The starting design, an antibody Fv, sat with both its heavy and light chains against a loop and the neighbouring strands of a YecR-like lipoprotein from Alphaproteobacteria.

Target: MRRKSTIFFVLSVGMLAACAQPVSKTPLPVDGSRADGSVVLAFQHNPQIEIPQVDWDAAQRNALSRCNAWGYRNANPFEGVQTTCQAANGYGCLQATTARTYQCTN

Starting design: VH: EVTLKESGPALVKPTQTLTLTCTFSGFSLSGLLSVDGWIRQPPGKALEWLANILWDRKKYYNPSLKNRLTISKDTSKNQVVLTMTNMDPVDTATYYCARGPGSRYAVWGQGTMVTVSS VL: DIQMTQSPSSLSASVGDRVTITCLASEDGENSAAWYQQKPGKAPKLLIYASYILQSGVPSRFSGSGSGTDYTLTISSLQPEDFATYYCQQTYGKSMTFGGGTKVEIK

Computed backbone of the complex, before any changes:
């Protein structure tokens, strides 16, 4: 029996043990309406290989900066974030978008 | 969870004023940061936006109908009200209320048909 | 205000087909476009916002793209439940303009 072939199959099992890696993500403005004062901040990641470490403090500052540019004094997040899958394969989601909507207020 | 229901008359005579009420149920405190709107759809035709009212009661109207529309909000009754003056047969449509973060309406009422005729 | 010119006004397709619907805005809308599905006798259902972000619960066969004035909704593999009328909406600015609609019918 070939021991080289057995080692080769063990490498296949080792690939299955690969884990997703931490990746820094900063949500950025991707949508908004000046009239109703809403701003959508979002980031994308690949859930099969990335664990997003999200800078929500920077997100708050980015939302506030957009609201200030529109003449509002504050930015308040709506409840929760929304994560949806944009593309998938047989193993699951390949590209997820996480979005949070902020209300500009005075 | 949050549901919306339109109420008002099914039949209105020309020149009369239409008043429509949108009643919310399953309302949560976080929903106070939303935009509420009215949209209509004549039979077989496209959607037409009428008005928005924001959580802080700022209001926006379709410019072509601005002089005929008034939108208001009564948070104690969980209601948004639309008033449209000087109704005409061309205003015959299904009227929807809708809600969402910003003007992207994630939740809609079932709609109410309003017929304007003599 | 921004006008949305939606095309085609109707199309016929078979289950499994790739379907593409286009909206042209009269002015740059900064990717502030939404897409809705409407079935006869029902209220519209939000599919996509911010030009490309799927609303929660919407299948990944739906996708959106575009920026500025050109926006596209794509259904990668049409399913029986996808036969409906689709509307684009411009959400930037003070007026919320809808496209004229696209009816997707069974071939």
């Amino acid at each position: 029996m070939r021991r080289k072939s057995t080692i080769f199959f063990v490498l296949s099992v080792g690939m299955l043990a690969a884990c997703a890696q931490p990746v820094s993500k900063t949500p950025l403005p991707v949508d908004g309406s000046r009239a109703d004062g809403s701003v959508v901040l979002a980031f994308q990641h690949n859930p099969q290989i990335e664990i997003p470490q999200v800078d929500w403090d920077a997100a708050q500052r980015n939302a506030l900066s957009r609201c200030n540019a529109w003449g509002y004094r504050n930015a308040n997040p709506f409840e929760g974030v929304q994560t949806t899958c944009q593309a998938a394969n047989g193993y699951g989601c390949l590209q997820a978008t996480t979005a949070r909507t902020y209300q500009c207020t005075n | 969870e949050v549901t919306l229901k339109e109420s008002g008359p099914a039949l209105v005579k020309p020149t009369q004023t239409l008043t429509l009420t949108c009643t919310f149920s399953g309302f949560s405190l976080s929903g106070l940061l939303s935009v509420d709107g009215w949209i209509r759809q004549p039979p077989g035709k496209a959607l037409e936006w009428l008005a928005n009212i924001l959580w802080d009661r700022k209001k926006y109207y379709n410019p072509s109908l601005k002089n005929r529309l008034t939108i208001s909000k009564d948070t104690s009754k969980n209601q948004v009200v639309l008033t449209m003056t000087n109704m005409d047969p061309v205003d015959t449509a299904t009227y929807y209320c809708a809600r969402g973060p910003g003007s992207r309406y994630a939740v809609w009422g079932q709609g109410t048909m309003v017929t304007v005729s003599s | 205000d921004i006008q949305m010119t939606q095309s085609p006004s109707s199309l016929s397709a078979s289950v499994g087909d790739r379907v593409t619907i286009t909206c042209l805005a009269s002015e740059d809308g900064e990717n502030s476009a939404a897409w809705y599905q409407q079935k006869p006798g029902k209220a519209p259902k939000l599919l996509i916002y911010a030009s490309y972000i799927l609303q929660s619960g919407v299948p990944s066969r739906f996708s959106g793209s575009g920026s500025g004035t050109d926006y596209t909704l794509t259904i990668s593999s049409l399913q029986p439940e996808d036969f409906a009328t689709y509307y684009c909406q411009q959400t930037y600015g003070k007026s919320m303009t809808f496209g004229g609609g696209t009816k997707v019918e069974i071939k």

All structures and binding changes here were computed by prediction, not measured. Numbering runs sequentially along each chain, with binder residues marked heavy or light.

The target loop from V30 to D36 carried most of the hydrogen bonds: light S32 and A50 bonded to its D31, light T91 to its S33, heavy Y60 to its A35 backbone and heavy S103 to its D36. Elsewhere, heavy L33 and P101 rested on target F78, heavy W55 lay across target Q103 and T105, and light Y49, I53 and L54 met the strands.

The first variant was heavy L33F/R104T. The leucine had leaned on target F78, and the arginine had hydrogen-bonded to target T101. With this pair, the binder's predicted hold loosened. No reliable pose emerged; threonine was probably too short to stand in for arginine, but neither replacement was isolated.

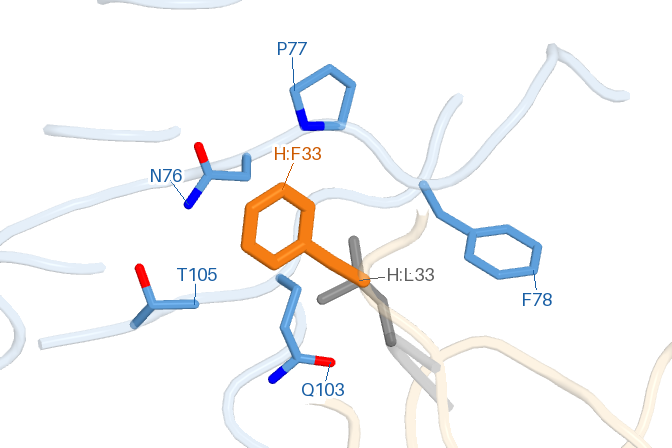
Heavy L33F, with the old side chain gray, the new one orange and target residues including N76, F78 and Q103 blue. Only one of the repeated predictions is pictured each time, with dashes for its possible hydrogen bonds; the discussion ignores those that don't recur across predictions.

Heavy Y60F/S103G removed hydroxyls from residues that had bonded to the target's A35 backbone and D36, respectively. In sum, it was a predicted setback. The complex could not be modelled with confidence, though losing polar anchors on the loop was a plausible cause.

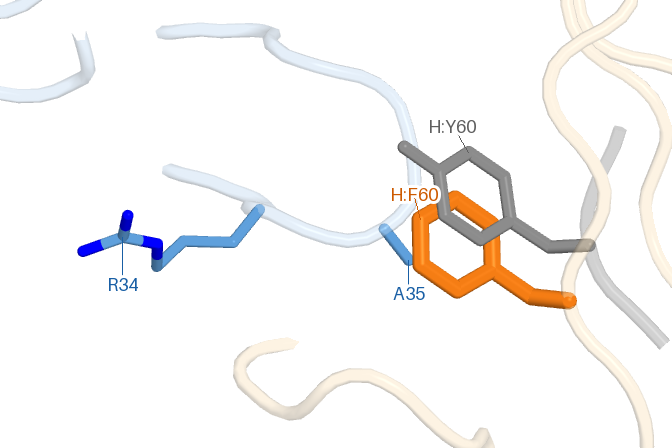
Heavy Y60F beside target R34 and A35.

Heavy L33W came with light S95A, changing the leucine on target F78 and a serine with no steady contact. Bearing these replacements, the binder was predicted to bind far more strongly, and it became the incumbent, the design on which further variants were built. The tryptophan spanned target N76, F78 and Q103, while the alanine stayed unengaged. Light E30 gained a salt bridge to target R66, and light Y52 and Y92 settled against target V30 and G32. The broad indole was the likelier contributor, although it was not tested alone.

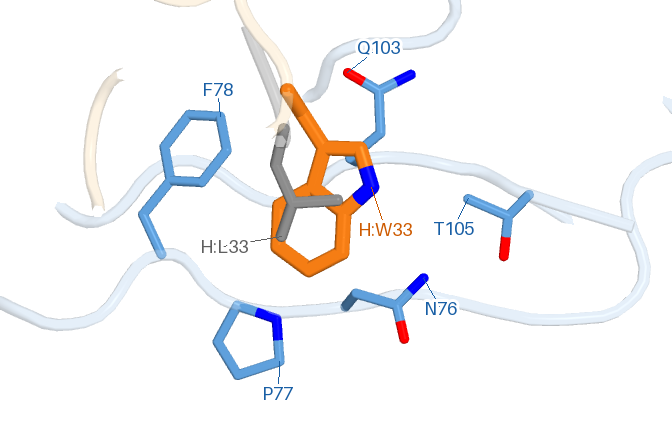
Heavy L33W with target N76, F78 and Q103.

Light L54Y replaced a leucine whose backbone had bonded to target T84. Predicted affinity was severely compromised. There was no trustworthy pose to inspect, but a different side chain may have disturbed the seating of that backbone.

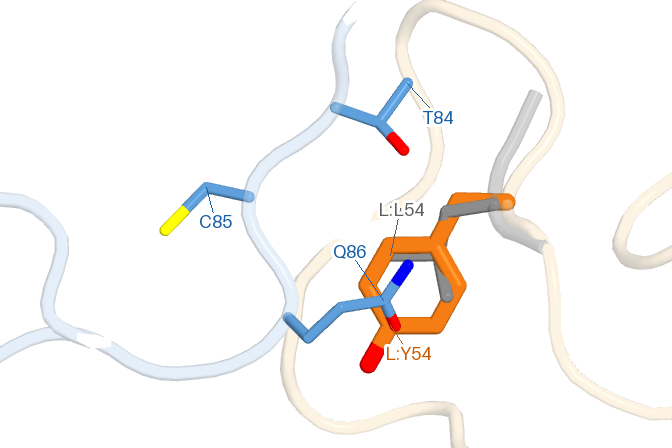
Light L54Y near target T84, C85 and Q86.

Heavy L54Y and light G29A changed a leucine lying against target D36 and a glycine grazing target G32. With these, the modelled hold loosened sharply. The tyrosine still met D36, and the alanine made no lasting contact. Heavy W33 and S103 picked up target T105 and S33, but light E30 lost its salt bridge and light Y52 its packing on target V30. Added bulk may have shifted the fit at the light chain's expense.

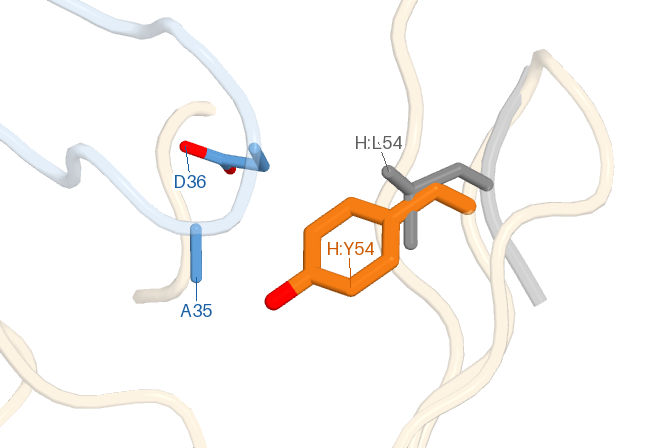
Heavy L54Y beside target A35 and D36.

Light Y52F took the hydroxyl from a tyrosine that covered target V30 and bonded through its backbone to target Q86. The computed result amounted to a neutral change, and the incumbent stayed. Phenylalanine kept both contacts, suggesting that the hydroxyl was dispensable.

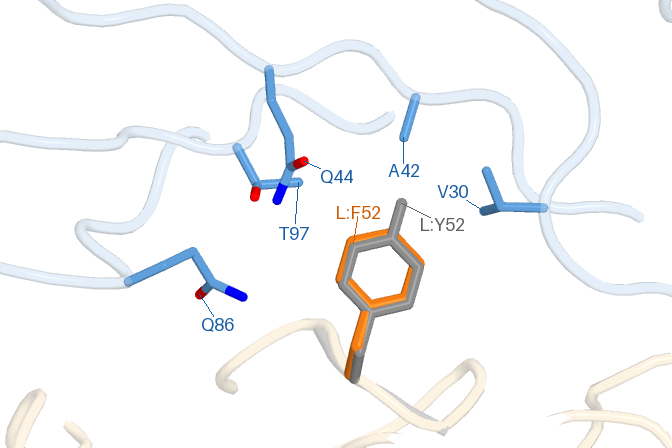
Light Y52F with target V30, Q44 and Q86.

Light G93D put an acid in place of a glycine that only brushed target A35. Carrying it, the binder was expected to bind more strongly, and this became the incumbent. The aspartate touched A35 just as lightly, and heavy Y60 lost its hydrogen bond there, so the contacts did not explain the gain.

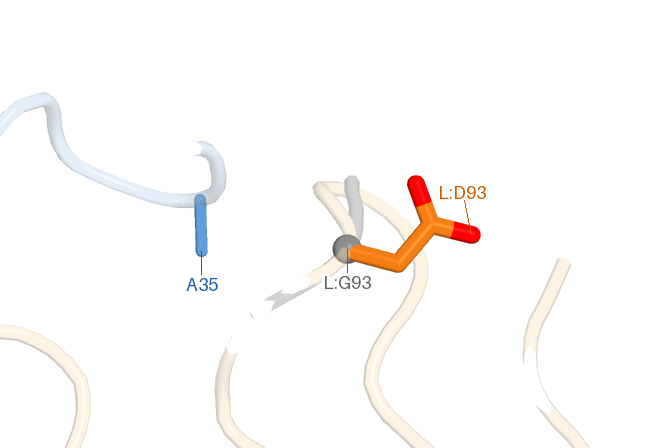
Light G93D next to target A35.

The next variant combined heavy S30D with light Y49G/I53V/Y92N. Heavy S30 had skimmed target F78; light Y49 had covered target V40 and bonded to Q82; light I53 had rested on target T97 and A99. Light Y92 had lain against target G32 and R34, pairing its backbone with those of R34 and A35. Computed affinity fell steeply, and no dependable pose resulted. Removing two aromatic rings probably cost too much packing, though the effects could not be separated.

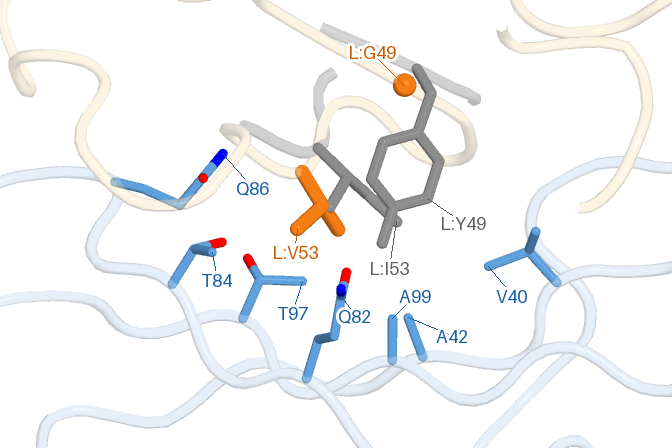
Light I53V and Y49G, laid onto the earlier design's pose, near target V40, Q82, T97 and A99.

Heavy W33P/Y60R joined light Y52F/T91K. The tryptophan had covered the target's F78 patch, heavy Y60 had grazed target A35, light Y52 had met target V30 and Q86, and the threonine backbone had bonded to target S33. With this set, the predicted grip weakened. Proline retained only target Q103, while phenylalanine preserved its contacts. The arginine bonded to the A35 backbone, and both new bases formed salt bridges with target D36, but heavy S103 lost its bonds to that aspartate. The new charge pairs apparently did not repay the lost packing and hydrogen bonds.

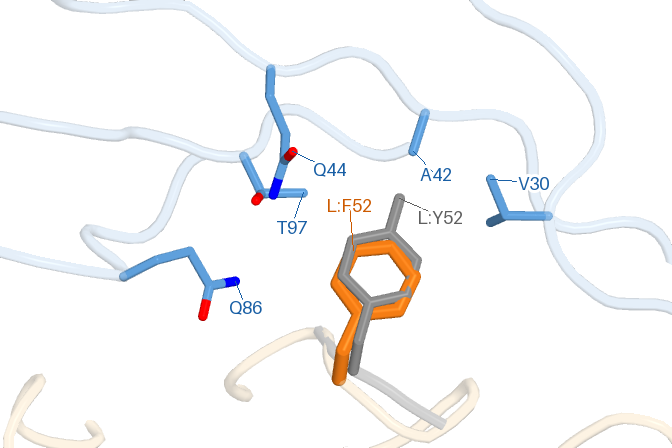
Light Y52F among target V30, A42, Q86 and T97.

In light G29Y/E30H/S51R/S56H, only the glutamate had held a firm contact, its salt bridge to target R66. Light G29 and S56 had brushed target G32 and T84, and light S51 had no regular partner. Overall this was a predicted improvement, and it became the incumbent. The salt bridge disappeared and none of the new side chains engaged firmly, although light L54 now lay against target Q86. The benefit may have been indirect and could not be assigned to one replacement.

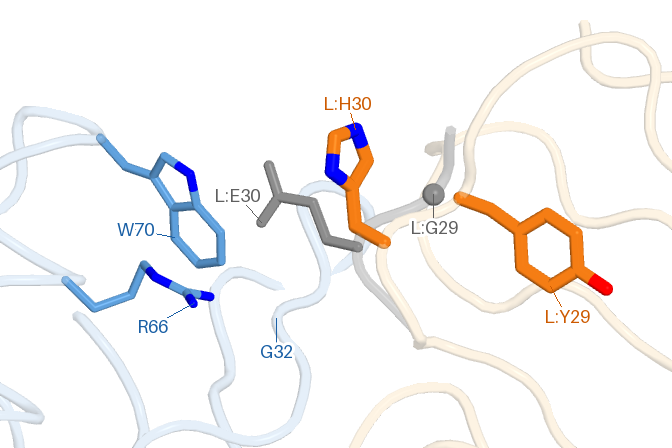
Light E30H and G29Y with target G32, R66 and W70.

Heavy W33L/Y60R/R104W came with light T91Y. In order, the old residues had covered the target's F78 patch, skimmed its A35, and bonded to its T101 and S33. So altered, the binder was predicted to bind far less strongly. The pose shifted: leucine landed on target T97 and A99, arginine paired with target D31, and both new aromatics merely grazed the target around P29. Light Y92 also lost its backbone bond to target R34. Presumably the original seating could not accommodate this redistribution of bulk.

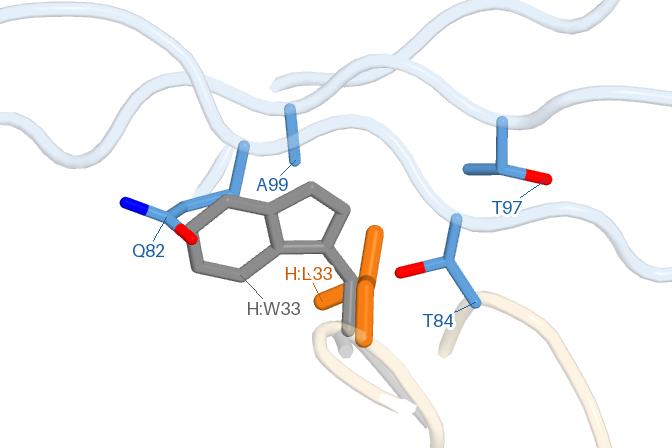
Heavy W33L, with the old binder laid onto the new pose, near target Q82, T84, T97 and A99.

Light L54Q/K94L changed the leucine that met target T84 and Q86 and a lysine at the fringe of target R34 and A35. Modelled affinity was badly compromised. The new leucine rested on A35, and glutamine kept the Q86 contact but lost the backbone bond to T84. As with light L54Y, this hinted that leucine helped position that backbone, though K94L may have contributed.

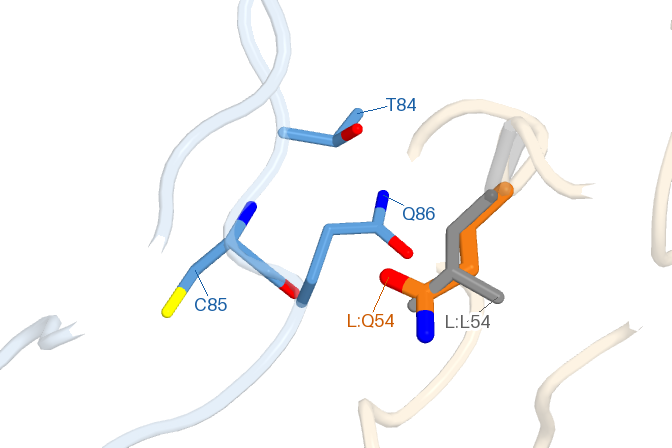
Light L54Q alongside target T84, C85 and Q86.

Heavy G102L accompanied light S32N/L54P/Y92S. The glycine had sat just within reach of target D36, S38 and F78, and the serine had bonded to the target's G32 backbone. The leucine had held target T84 and Q86, and the tyrosine target G32, R34 and A35. With these replacements, the computed hold slackened greatly, leaving the pose uncertain. Crowding at the former glycine, proline's missing amide hydrogen and the lost ring were all possible causes.

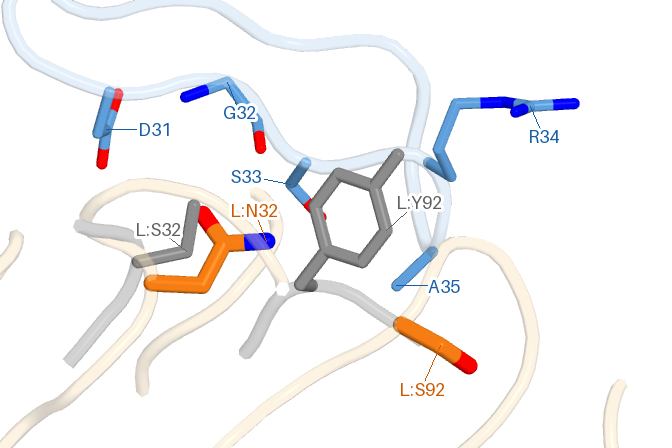
Light Y92S and S32N, laid onto the earlier design's pose, beside target D31 through A35.

Light Y49P replaced the framework tyrosine lying on target V40. The prediction was a large setback. Proline only brushed target D31, and heavy R104 left target T101 for D31 and S38. The ring probably both supplied packing and helped organize its neighbours, although proline could also have distorted the backbone.

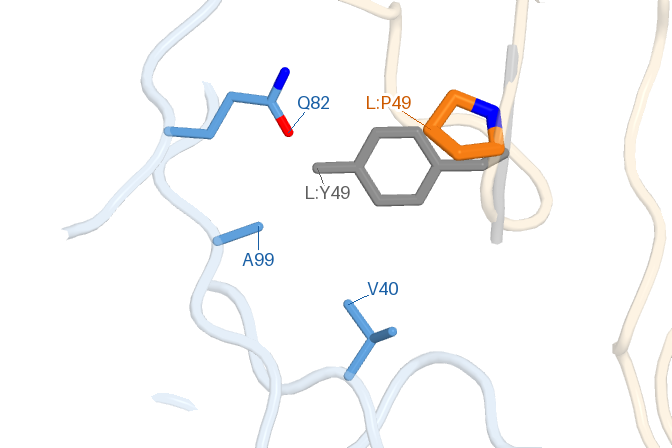
Light Y49P with target V40, Q82 and A99.

Heavy W33L/R104W changed the tryptophan spanning target N76, F78, Q103 and T105 and the arginine bonded to target T101. Bearing this pair, the binder was expected to bind much less strongly. It could not be placed reliably, but a smaller surface at heavy 33 and the loss of a long polar side chain may both have mattered.

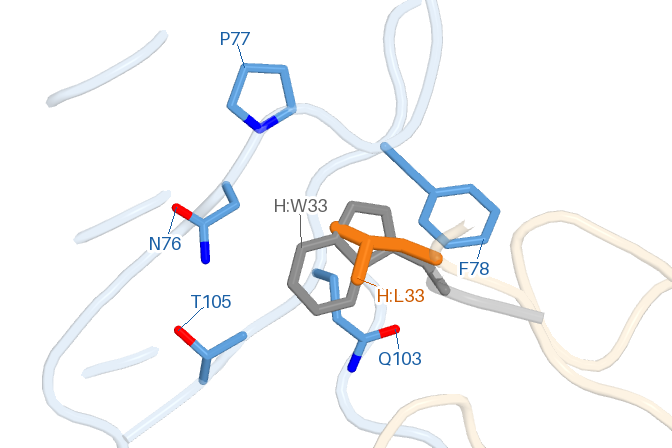
Heavy W33L near target N76, F78, Q103 and T105.

Heavy W33P changed that same tryptophan alone. Predicted affinity was heavily compromised. Proline kept target F78 and Q103 but gave up N76 and T105, supporting the idea that this patch rewarded a broad ring, though backbone strain was also possible.

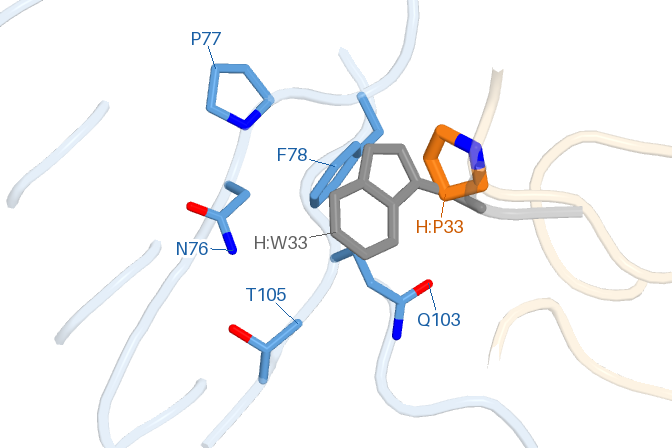
Heavy W33P with target N76, F78, Q103 and T105.

The best design overall carried heavy L33W and light G29Y/E30H/S51R/S56H/G93D/S95A. It had a confidently modelled interface and was predicted to bind far better than the start.

Final design: VH: EVTLKESGPALVKPTQTLTLTCTFSGFSLSGLWSVDGWIRQPPGKALEWLANILWDRKKYYNPSLKNRLTISKDTSKNQVVLTMTNMDPVDTATYYCARGPGSRYAVWGQGTMVTVSS VL: DIQMTQSPSSLSASVGDRVTITCLASEDYHNSAAWYQQKPGKAPKLLIYARYILQHGVPSRFSGSGSGTDYTLTISSLQPEDFATYYCQQTYDKAMTFGGGTKVEIK

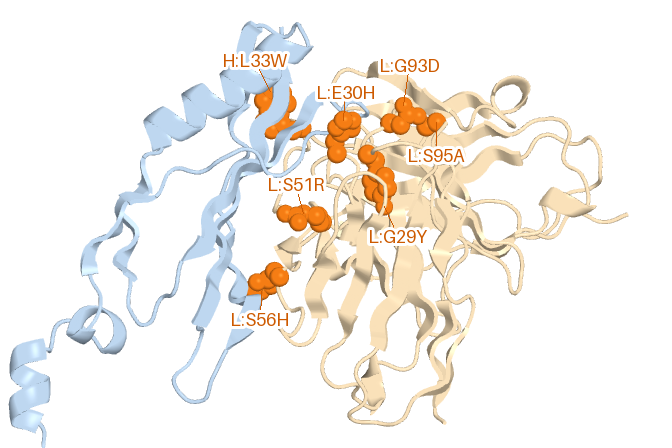
The whole final complex, with the target pale blue, the binder pale orange and side chains that differ from the start as orange spheres.

On the heavy chain, the predictions favored tryptophan at 33, spread over target F78 and its neighbours, with heavy W55 sharing that patch. They also favored keeping the small polar S103 at target D36 and the long R104 at target T101, although those two were changed only alongside other residues. On the light chain, they favored tyrosine at 49 over target V40, either tyrosine or phenylalanine at 52 over target V30, and leucine at 54 with its backbone bonded to target T84. Light T91 and Y92 appeared worth keeping for their backbone bonds to the target loop, again on evidence from combined replacements.

Several lightly engaged positions, such as light 56 and 93, accepted larger or charged side chains. The changes to avoid, by these predictions, were shrinking the contacting aromatics or replacing them with proline, putting tyrosine at position 54 of either chain, and probably trading the hydrogen bonds at target D36 for salt bridges.